A glutamate set among leucines marks the helical binding site on the serine/threonine-protein kinase RsbW from Marinovum, here the target of a nanobody. All structures are models, and every verdict on binding is a prediction drawn from them, not a measurement.

Target sequence: MEPVAKPRITAHRISLNTRTGGLAVRNLLGEAMVALADWGHPAEARSAVELVLAEALNNVVEHGYGFREGGPLGLEMELTAETLTCTITDHGRPFPDEALPEGRAASLEGPTAELPEGGFGWHLIRQMTSDLHYQRNDGRSKLTLHFSVV

Starting nanobody: DVQLVESGGGLVQPGGSLRLSCAASGFTFSNYVMGWFRQAPGKEREFIGAIYLKVGVTFYAVSVKGRFTISRDNSKNTLYLQMNSLRPEDTAVYYCAARRVISIRPSGAYDYWGQGTLVTVSS

Modelled complex:
Amino acid sequence: MEPVAKPRITAHRISLNTRTGGLAVRNLLGEAMVALADWGHPAEARSAVELVLAEALNNVVEHGYGFREGGPLGLEMELTAETLTCTITDHGRPFPDEALPEGRAASLEGPTAELPEGGFGWHLIRQMTSDLHYQRNDGRSKLTLHFSVV
Amino acid sequence: DVQLVESGGGLVQPGGSLRLSCAASGFTFSNYVMGWFRQAPGKEREFIGAIYLKVGVTFYAVSVKGRFTISRDNSKNTLYLQMNSLRPEDTAVYYCAARRVISIRPSGAYDYWGQGTLVTVSS
């Protein structure tokens, strides 16, 4: 005989899509944060996710699209009891050598003014995620970011 | 109307300490990344460190790590730079700068800059 009631905990998923230009990235991120809040994700954890996704999306807009408008940009999120998985998809240029850049938080020669922020964005991403994967297939880049829940 | 105003610069002896402040107005403070920079005479502007204001996560250049500390008071819209163990080579004009976390400008570009405050480290 099957149980009368099942656990109320289920996976939460959302797929958000936009095109680069204007406030599109900011609005996409805003929708993502509303979804996480609706799912009951803790406020402190949401703030960390917001910053990481912001830096990752900045990288796509700048390096993938060169700030061109109309570039397809997707964000998928799935929250389980153990993991929040975020996947960013774009059709821009791949990262050099199809590899994730290193963070530039510190170097032997120190950072220059022209690159002070860019190197630290990837350091933040790596510091605040439990896992990070990059794939490039058929003109599409996919960046998958994992955040541990609790 | 965004404004950043540095203060707290001055003359200090080697080995001494100094605390700089950057008062910010005209924007929602927590939506920004703020940084400290310095420029010595005849040299290019040098990055010192940055802070993600919402969560307080900081990053430092190797040249100042362990000696300088960035902090903020979100209720006062103020960024701080605590400088310890100062050396003559720390002599420079110090600037604060701000950019939104979501940026539509080239990487490393800060949207707003203060006018700077002079720090002189001399015996």
């Amino acid at each position: 005989m099957e149980p009368v009631a099942k656990p109320r905990i289920t996976a939460h998923r959302i797929s958000l899509n936009t095109r680069t230009g204007g406030l599109a990235v900011r609005n996409l991120l805003g929708e993502a944060m509303v979804a996480l809040a609706d799912w009951g994700h803790p406020a402190e954890a949401r703030s960390a996710v917001e910053l990481v996704l912001a830096e990752a999306l900045n990288n796509v807009v700048e390096h993938g699209y060169g700030f061109r408008e109309g570039g397809p940009l997707g964000l998928e999120m799935e929250l389980t009891a153990e993991t929040l998985t975020c996947t960013i998809t774009d059709h821009g240029r791949p990262f050099p050598d199809e590899a994730l850049p290193e963070g530039r938080a510190a170097s032997l020669e120190g950072p220059t003014a022209e690159l002070p922020e860019g190197g630290f964005g990837w350091h933040l991403i790596r510091q605040m995620t439990s896992d990070l994967h990059y794939q490039r297939n058929d003109g599409r880049s996919k960046l998958t970011l994992h955040f541990s829940v609790v | 109307d965004v404004q950043l105003v540095e203060s707290g610069g001055g003359l200090v002896q080697p080995g001494g300490s100094l605390r700089l402040s950057c008062a910010a107005s005209g924007f929602t403070f927590s939506n920004y990344v703020m940084g400290w920079f310095r420029q010595a005479p005849g040299k290019e502007r040098e990055f010192i460190g940055a802070i993600y204001l919402k969560v307080g996560v900081t990053f430092y250049a190797v040249s100042v790590k362990g000696r300088f500390t960035i902090s903020r008071d979100n209720s006062k819209n103020t960024l701080y730079l605590q400088m310890n163990s100062l050396r003559p080579e720390d002599t420079a004009v110090y600037y604060c700068a701000a950019r939104r976390v979501i940026s539509i400008r080239p990487s490393g570009a800060y949207d707003y800059w203060g006018q700077g405050t002079l720090v002189t480290v001399s015996s």

Numbering is sequential along each chain and follows no antibody scheme. The glutamate, target E55, takes a hydrogen bond from binder Y52 and forms a salt bridge with binder R99. Nearby, CDR2 rests against target L51, F120 and L124, while CDR3 reaches target N58 and E62. Each mutant is built from and compared with the parent, the best design so far.

## Mutant S103Q

S103Q, in CDR3, leaves predicted affinity about the same and is not kept. Both residues hydrogen-bond to target N58 through their backbone, which probably explains why the side chain matters little.

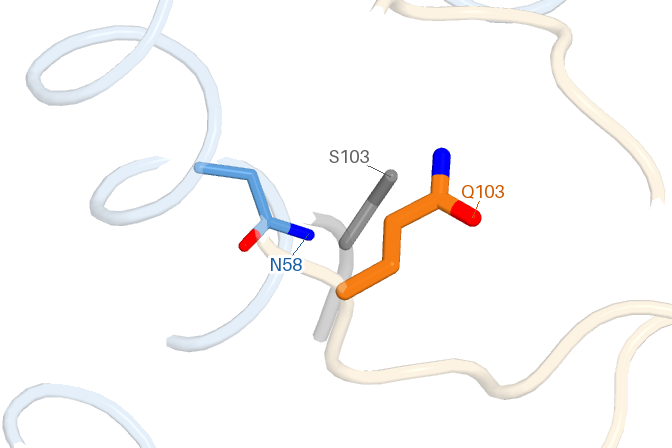
S103Q beside target N58, with the old side chain gray, the new one orange and the target in blue. Here and below, any dashes link polar atoms that lie close in one sampled model; the description keeps to bonds found in a majority of the models.

## Mutant V33S

The CDR1 substitution V33S performs like the parent in silico and is set aside. Neither valine nor the more polar serine makes lasting contact with the target.

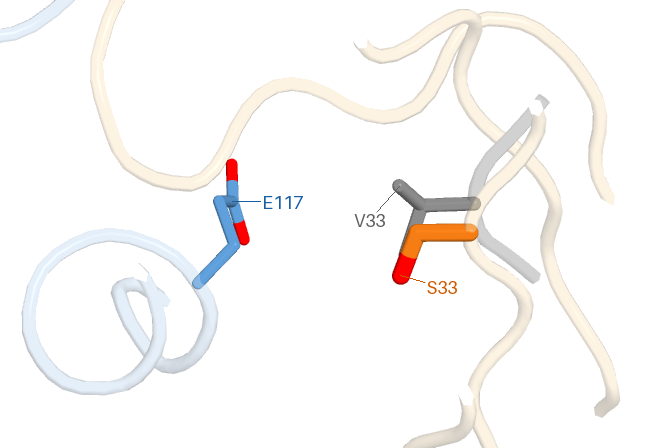
V33S shown with target E117.

## Mutant K54R

K54R, in CDR2, is predicted to improve binding. Lysine forms a salt bridge with target E50. Arginine preserves it, lies against target S47 and L51, and hydrogen-bonds to the S47 backbone. Its broad guanidinium group seems able to serve several partners at once. This mutant becomes the parent.

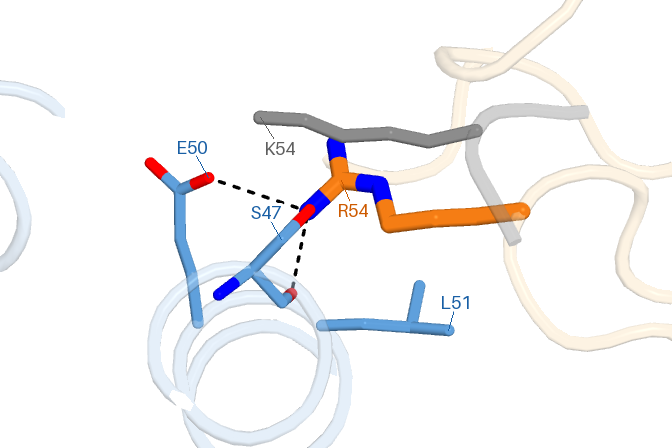
K54R with target S47, E50 and L51.

## Mutant S107T

With S107T in CDR3, predicted affinity holds steady, and serine stays. Threonine retains a hydroxyl and the backbone and side-chain hydrogen bonds to target E62. It loses contact with target G118, at no apparent net cost.

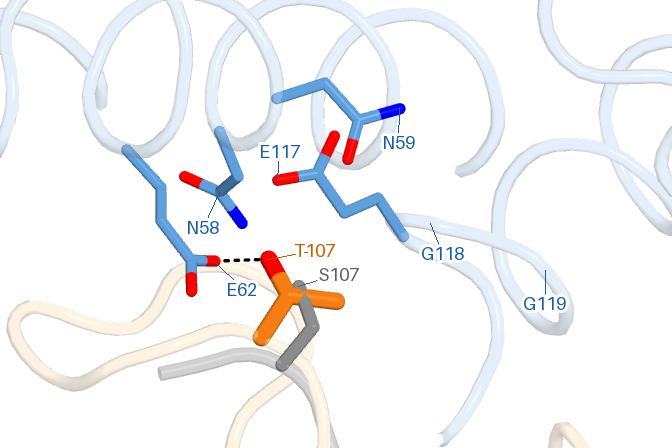
S107T among target N58, N59, E62 and E117 to G119.

## Mutant R54W/Y110I

Combining R54W in CDR2 with Y110I in CDR3 is expected to reduce affinity sharply, so both are rejected. The mutant cannot be placed reliably on the target, leaving no new contacts to inspect. Tryptophan cannot replace the salt bridge to target E50, whereas binder Y110 has no stable contact in this parent. That casts suspicion on R54W, although the substitutions are not separated.

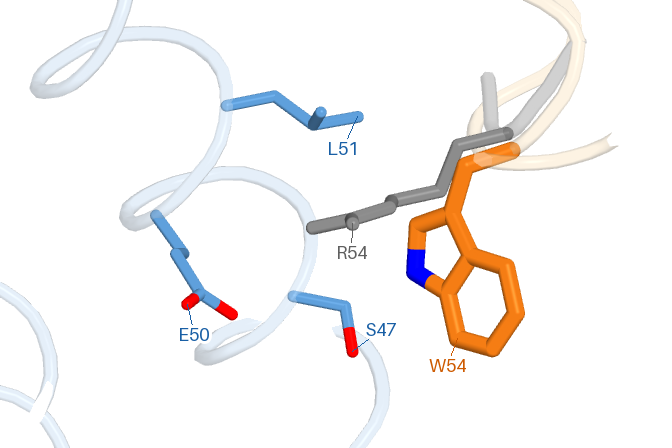
R54W shown with target S47, E50 and L51.

## Mutant I102F

Predicted affinity rises greatly with the CDR3 substitution I102F. Isoleucine touches target L29 and A54, while phenylalanine spreads across target E50, L51 and A54. The larger, flat ring plausibly covers this helix face more fully. Binder V101 also gains contact with target E55, and the backbone of binder R105 bonds to target N58. F102 is carried forward.

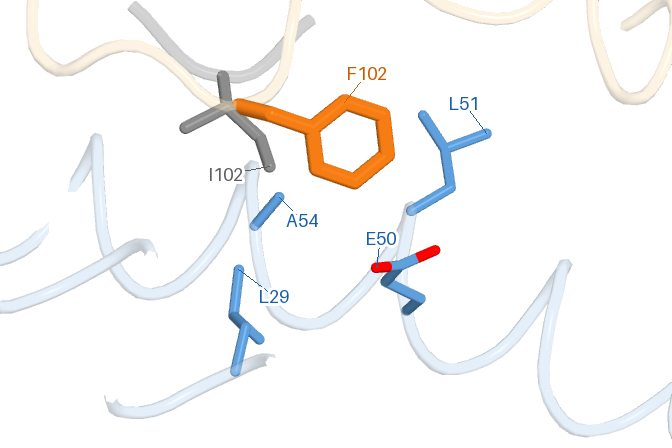
I102F with target L29, E50, L51 and A54.

## Mutant A109S

A109S, in CDR3, is predicted to bind about as well as the parent and is not adopted. Neither residue engages the target consistently, so the added hydroxyl has no evident partner there.

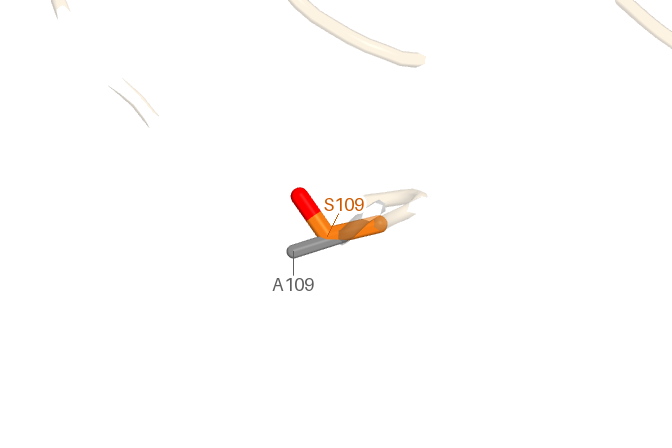
A109S, with no target residue near enough to draw.

## Mutant R54S

The CDR2 mutant R54S underperforms badly in silico, and arginine remains. Serine only grazes target L51, giving up the salt bridge to target E50 and the hydrogen bonds to target S47. Some CDR3 contacts also disappear, including that of binder F102 with target L51. Together with the lysine comparison, this suggests that position 54 needs both reach and positive charge.

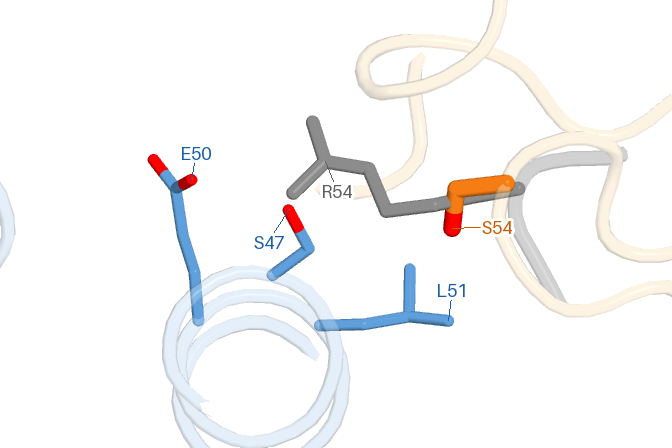
R54S beside target S47, E50 and L51.

## Mutant G108A

G108A, in CDR3, has little effect on predicted binding and is dropped. Glycine only brushes target L115, whereas alanine rests against it and adds a hydrogen bond between the two backbones. The contacts do not explain the lack of gain.

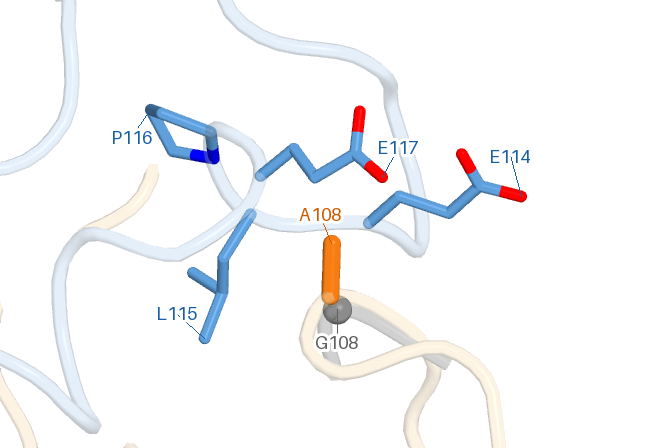
G108A alongside target E114, L115, P116 and E117.

## Mutant I104L

The CDR3 substitution I104L is neutral in silico, so the parent stands. Isoleucine contacts target V25, N58, V61 and F67, and leucine keeps all but V61. This largely hydrophobic patch appears to accept either branching pattern.

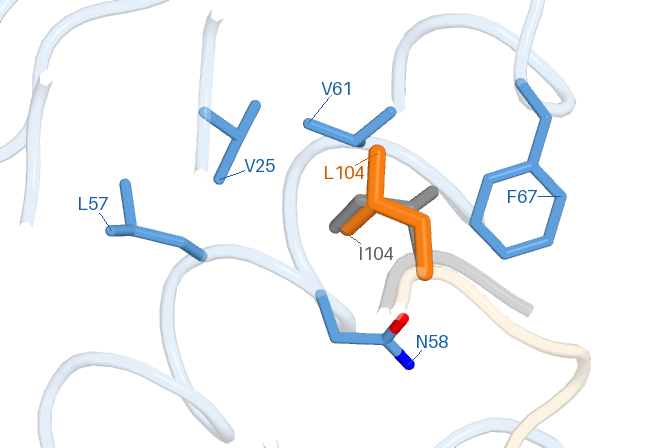
I104L with target V25, L57, N58, V61 and F67.

## Mutant V57L/G108W

Pairing V57L in CDR2 with G108W in CDR3 leaves predicted affinity essentially unchanged, and neither is kept. Leucine adds target Q127 to the contact valine makes with target L124. Tryptophan, far larger than glycine, reaches target L108, L115, G119 and F120 and hydrogen-bonds to the backbone of target P116. There is evidently room for bulk, but a broader interface does not guarantee a better prediction.

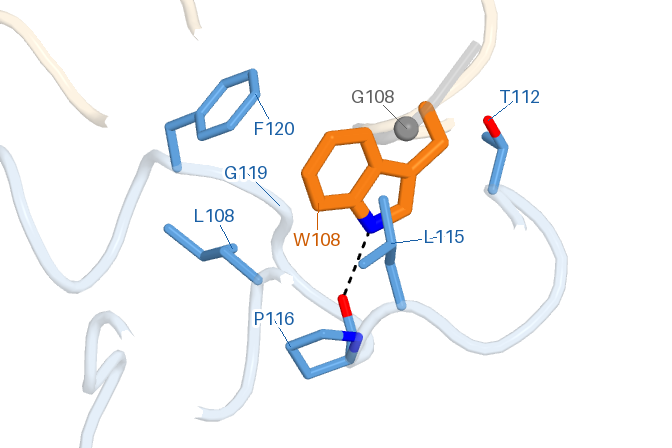
G108W among target L108, T112, L115, P116, G119 and F120.

## Mutant S107N

S107N, in CDR3, is predicted to impair binding and is discarded. Asparagine hydrogen-bonds to target N58, N59 and the G118 backbone, but loses the bonds serine makes to target E62. Since the tolerated threonine keeps those bonds, the new neutral partners may be a poor exchange for the charged carboxylate.

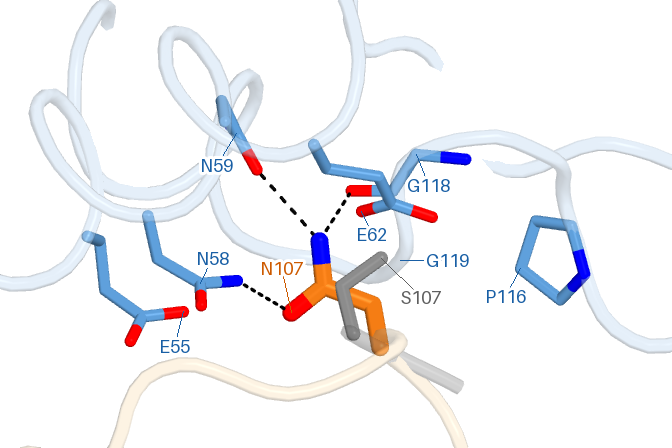
S107N with nearby target residues, including N58, N59, E62 and G118.

## Mutant Y52T

Predicted affinity falls steeply with Y52T in CDR2, so tyrosine is retained. In the parent, it lies against target L51, E55 and L124 and hydrogen-bonds to E55. The mutant yields no trustworthy model of the complex, but threonine is probably too short to provide both the hydrophobic cover and the polar bond.

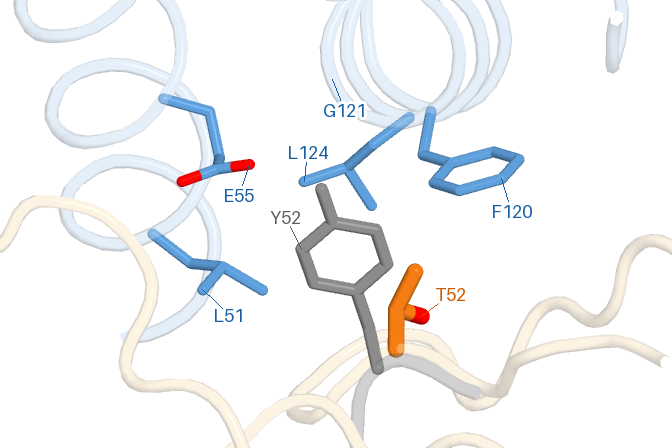
Y52T laid onto the parent's pose, with target L51, E55, F120, G121 and L124.

## Mutant V57I/I104S

A mutant carrying V57I in CDR2 and I104S in CDR3 is predicted to bind worse and goes no further. Binder I57 extends from target L124 to Q127 and M128. Binder S104, however, lets go of target V25, N58, V61 and F67, and binder S107 loses its bonds to target E62. Uncovering the hydrophobic patch is a likely cause, consistent with the tolerance for leucine, although neither substitution is tested alone.

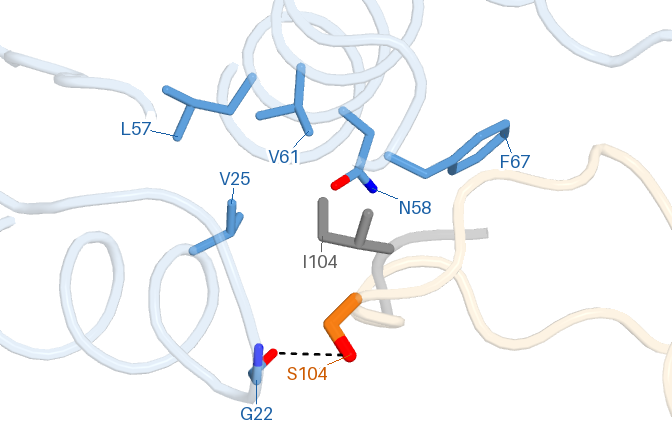
I104S with target G22, V25, L57, N58, V61 and F67.

## Mutant R100D/G108Y

Together, the CDR3 substitutions R100D and G108Y are expected to enhance affinity, and both pass into the parent. Binder R100 holds a positive charge near target R26, whereas aspartate brings the opposite charge, though it makes only glancing contact. Tyrosine settles against target L115, which glycine scarcely reaches. Relief of repulsion is an attractive explanation, because mutants with A108 or W108 also contact L115 without benefit. Still, neither substitution can be credited separately.

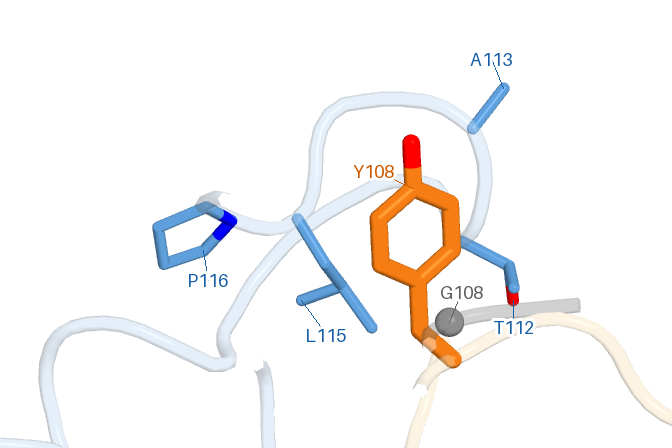
G108Y beside target T112, A113, L115 and P116.

## Mutant F102N

F102N, in CDR3, is predicted to impair binding severely, and phenylalanine stays. In this parent, the ring contacts target L29, E50, L51 and A54, while asparagine merely skims target R26, L29 and A54. Both isoleucine and asparagine thus trail phenylalanine, suggesting a preference for a large nonpolar surface.

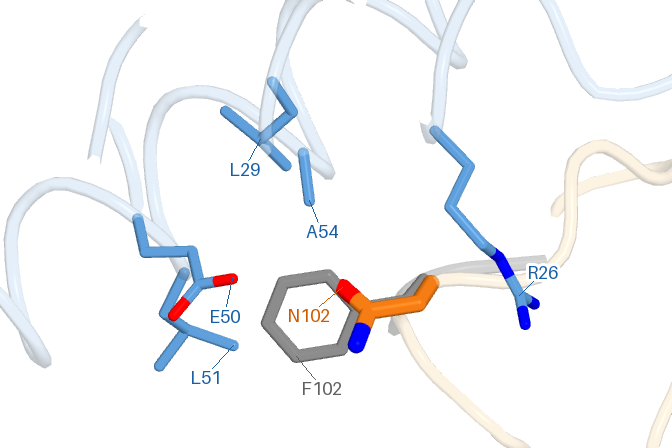
F102N with target R26, L29, E50, L51 and A54.

## The resulting design

The best design carries K54R, R100D, I102F and G108Y, and is predicted to bind far better than the starting nanobody.

Final sequence: DVQLVESGGGLVQPGGSLRLSCAASGFTFSNYVMGWFRQAPGKEREFIGAIYLRVGVTFYAVSVKGRFTISRDNSKNTLYLQMNSLRPEDTAVYYCAARDVFSIRPSYAYDYWGQGTLVTVSS

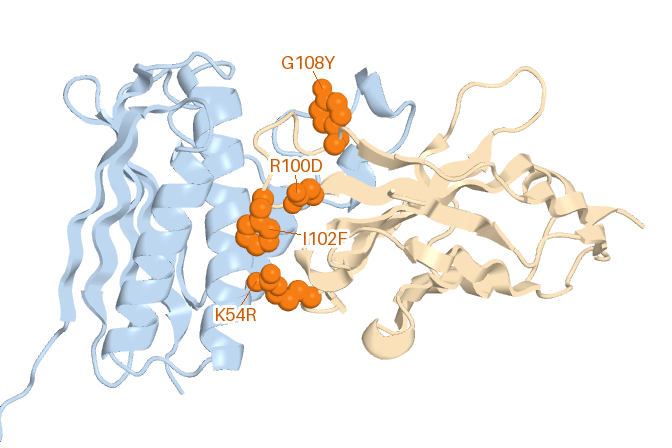
The whole final complex, with the target pale blue, the binder pale orange and side chains that differ from the start as orange spheres.

The predictions favor a binder that grips the target helix bearing E50, L51, A54 and E55. Binder positions 52, 54 and 102 matter most clearly: a tyrosine to cover the leucines and bond to target E55, an arginine to pair with target E50, and a phenylalanine to lie over target L51 and A54. Small polar replacements at any of them bring large predicted losses.

Around this core, the models favor an aliphatic side chain at binder 104, facing target V25 and F67. At binder 107 they prefer serine or threonine to asparagine, although S107 in the final model bonds to the backbone of target G118 and G119, so E62 may not be an essential partner. Aspartate at binder 100 and tyrosine at 108 are favored as a pair, hinting that positive charge near target R26 is best avoided. Little is predicted to come from changing side chains that do not meet the target, or from bulk added without regard to chemistry.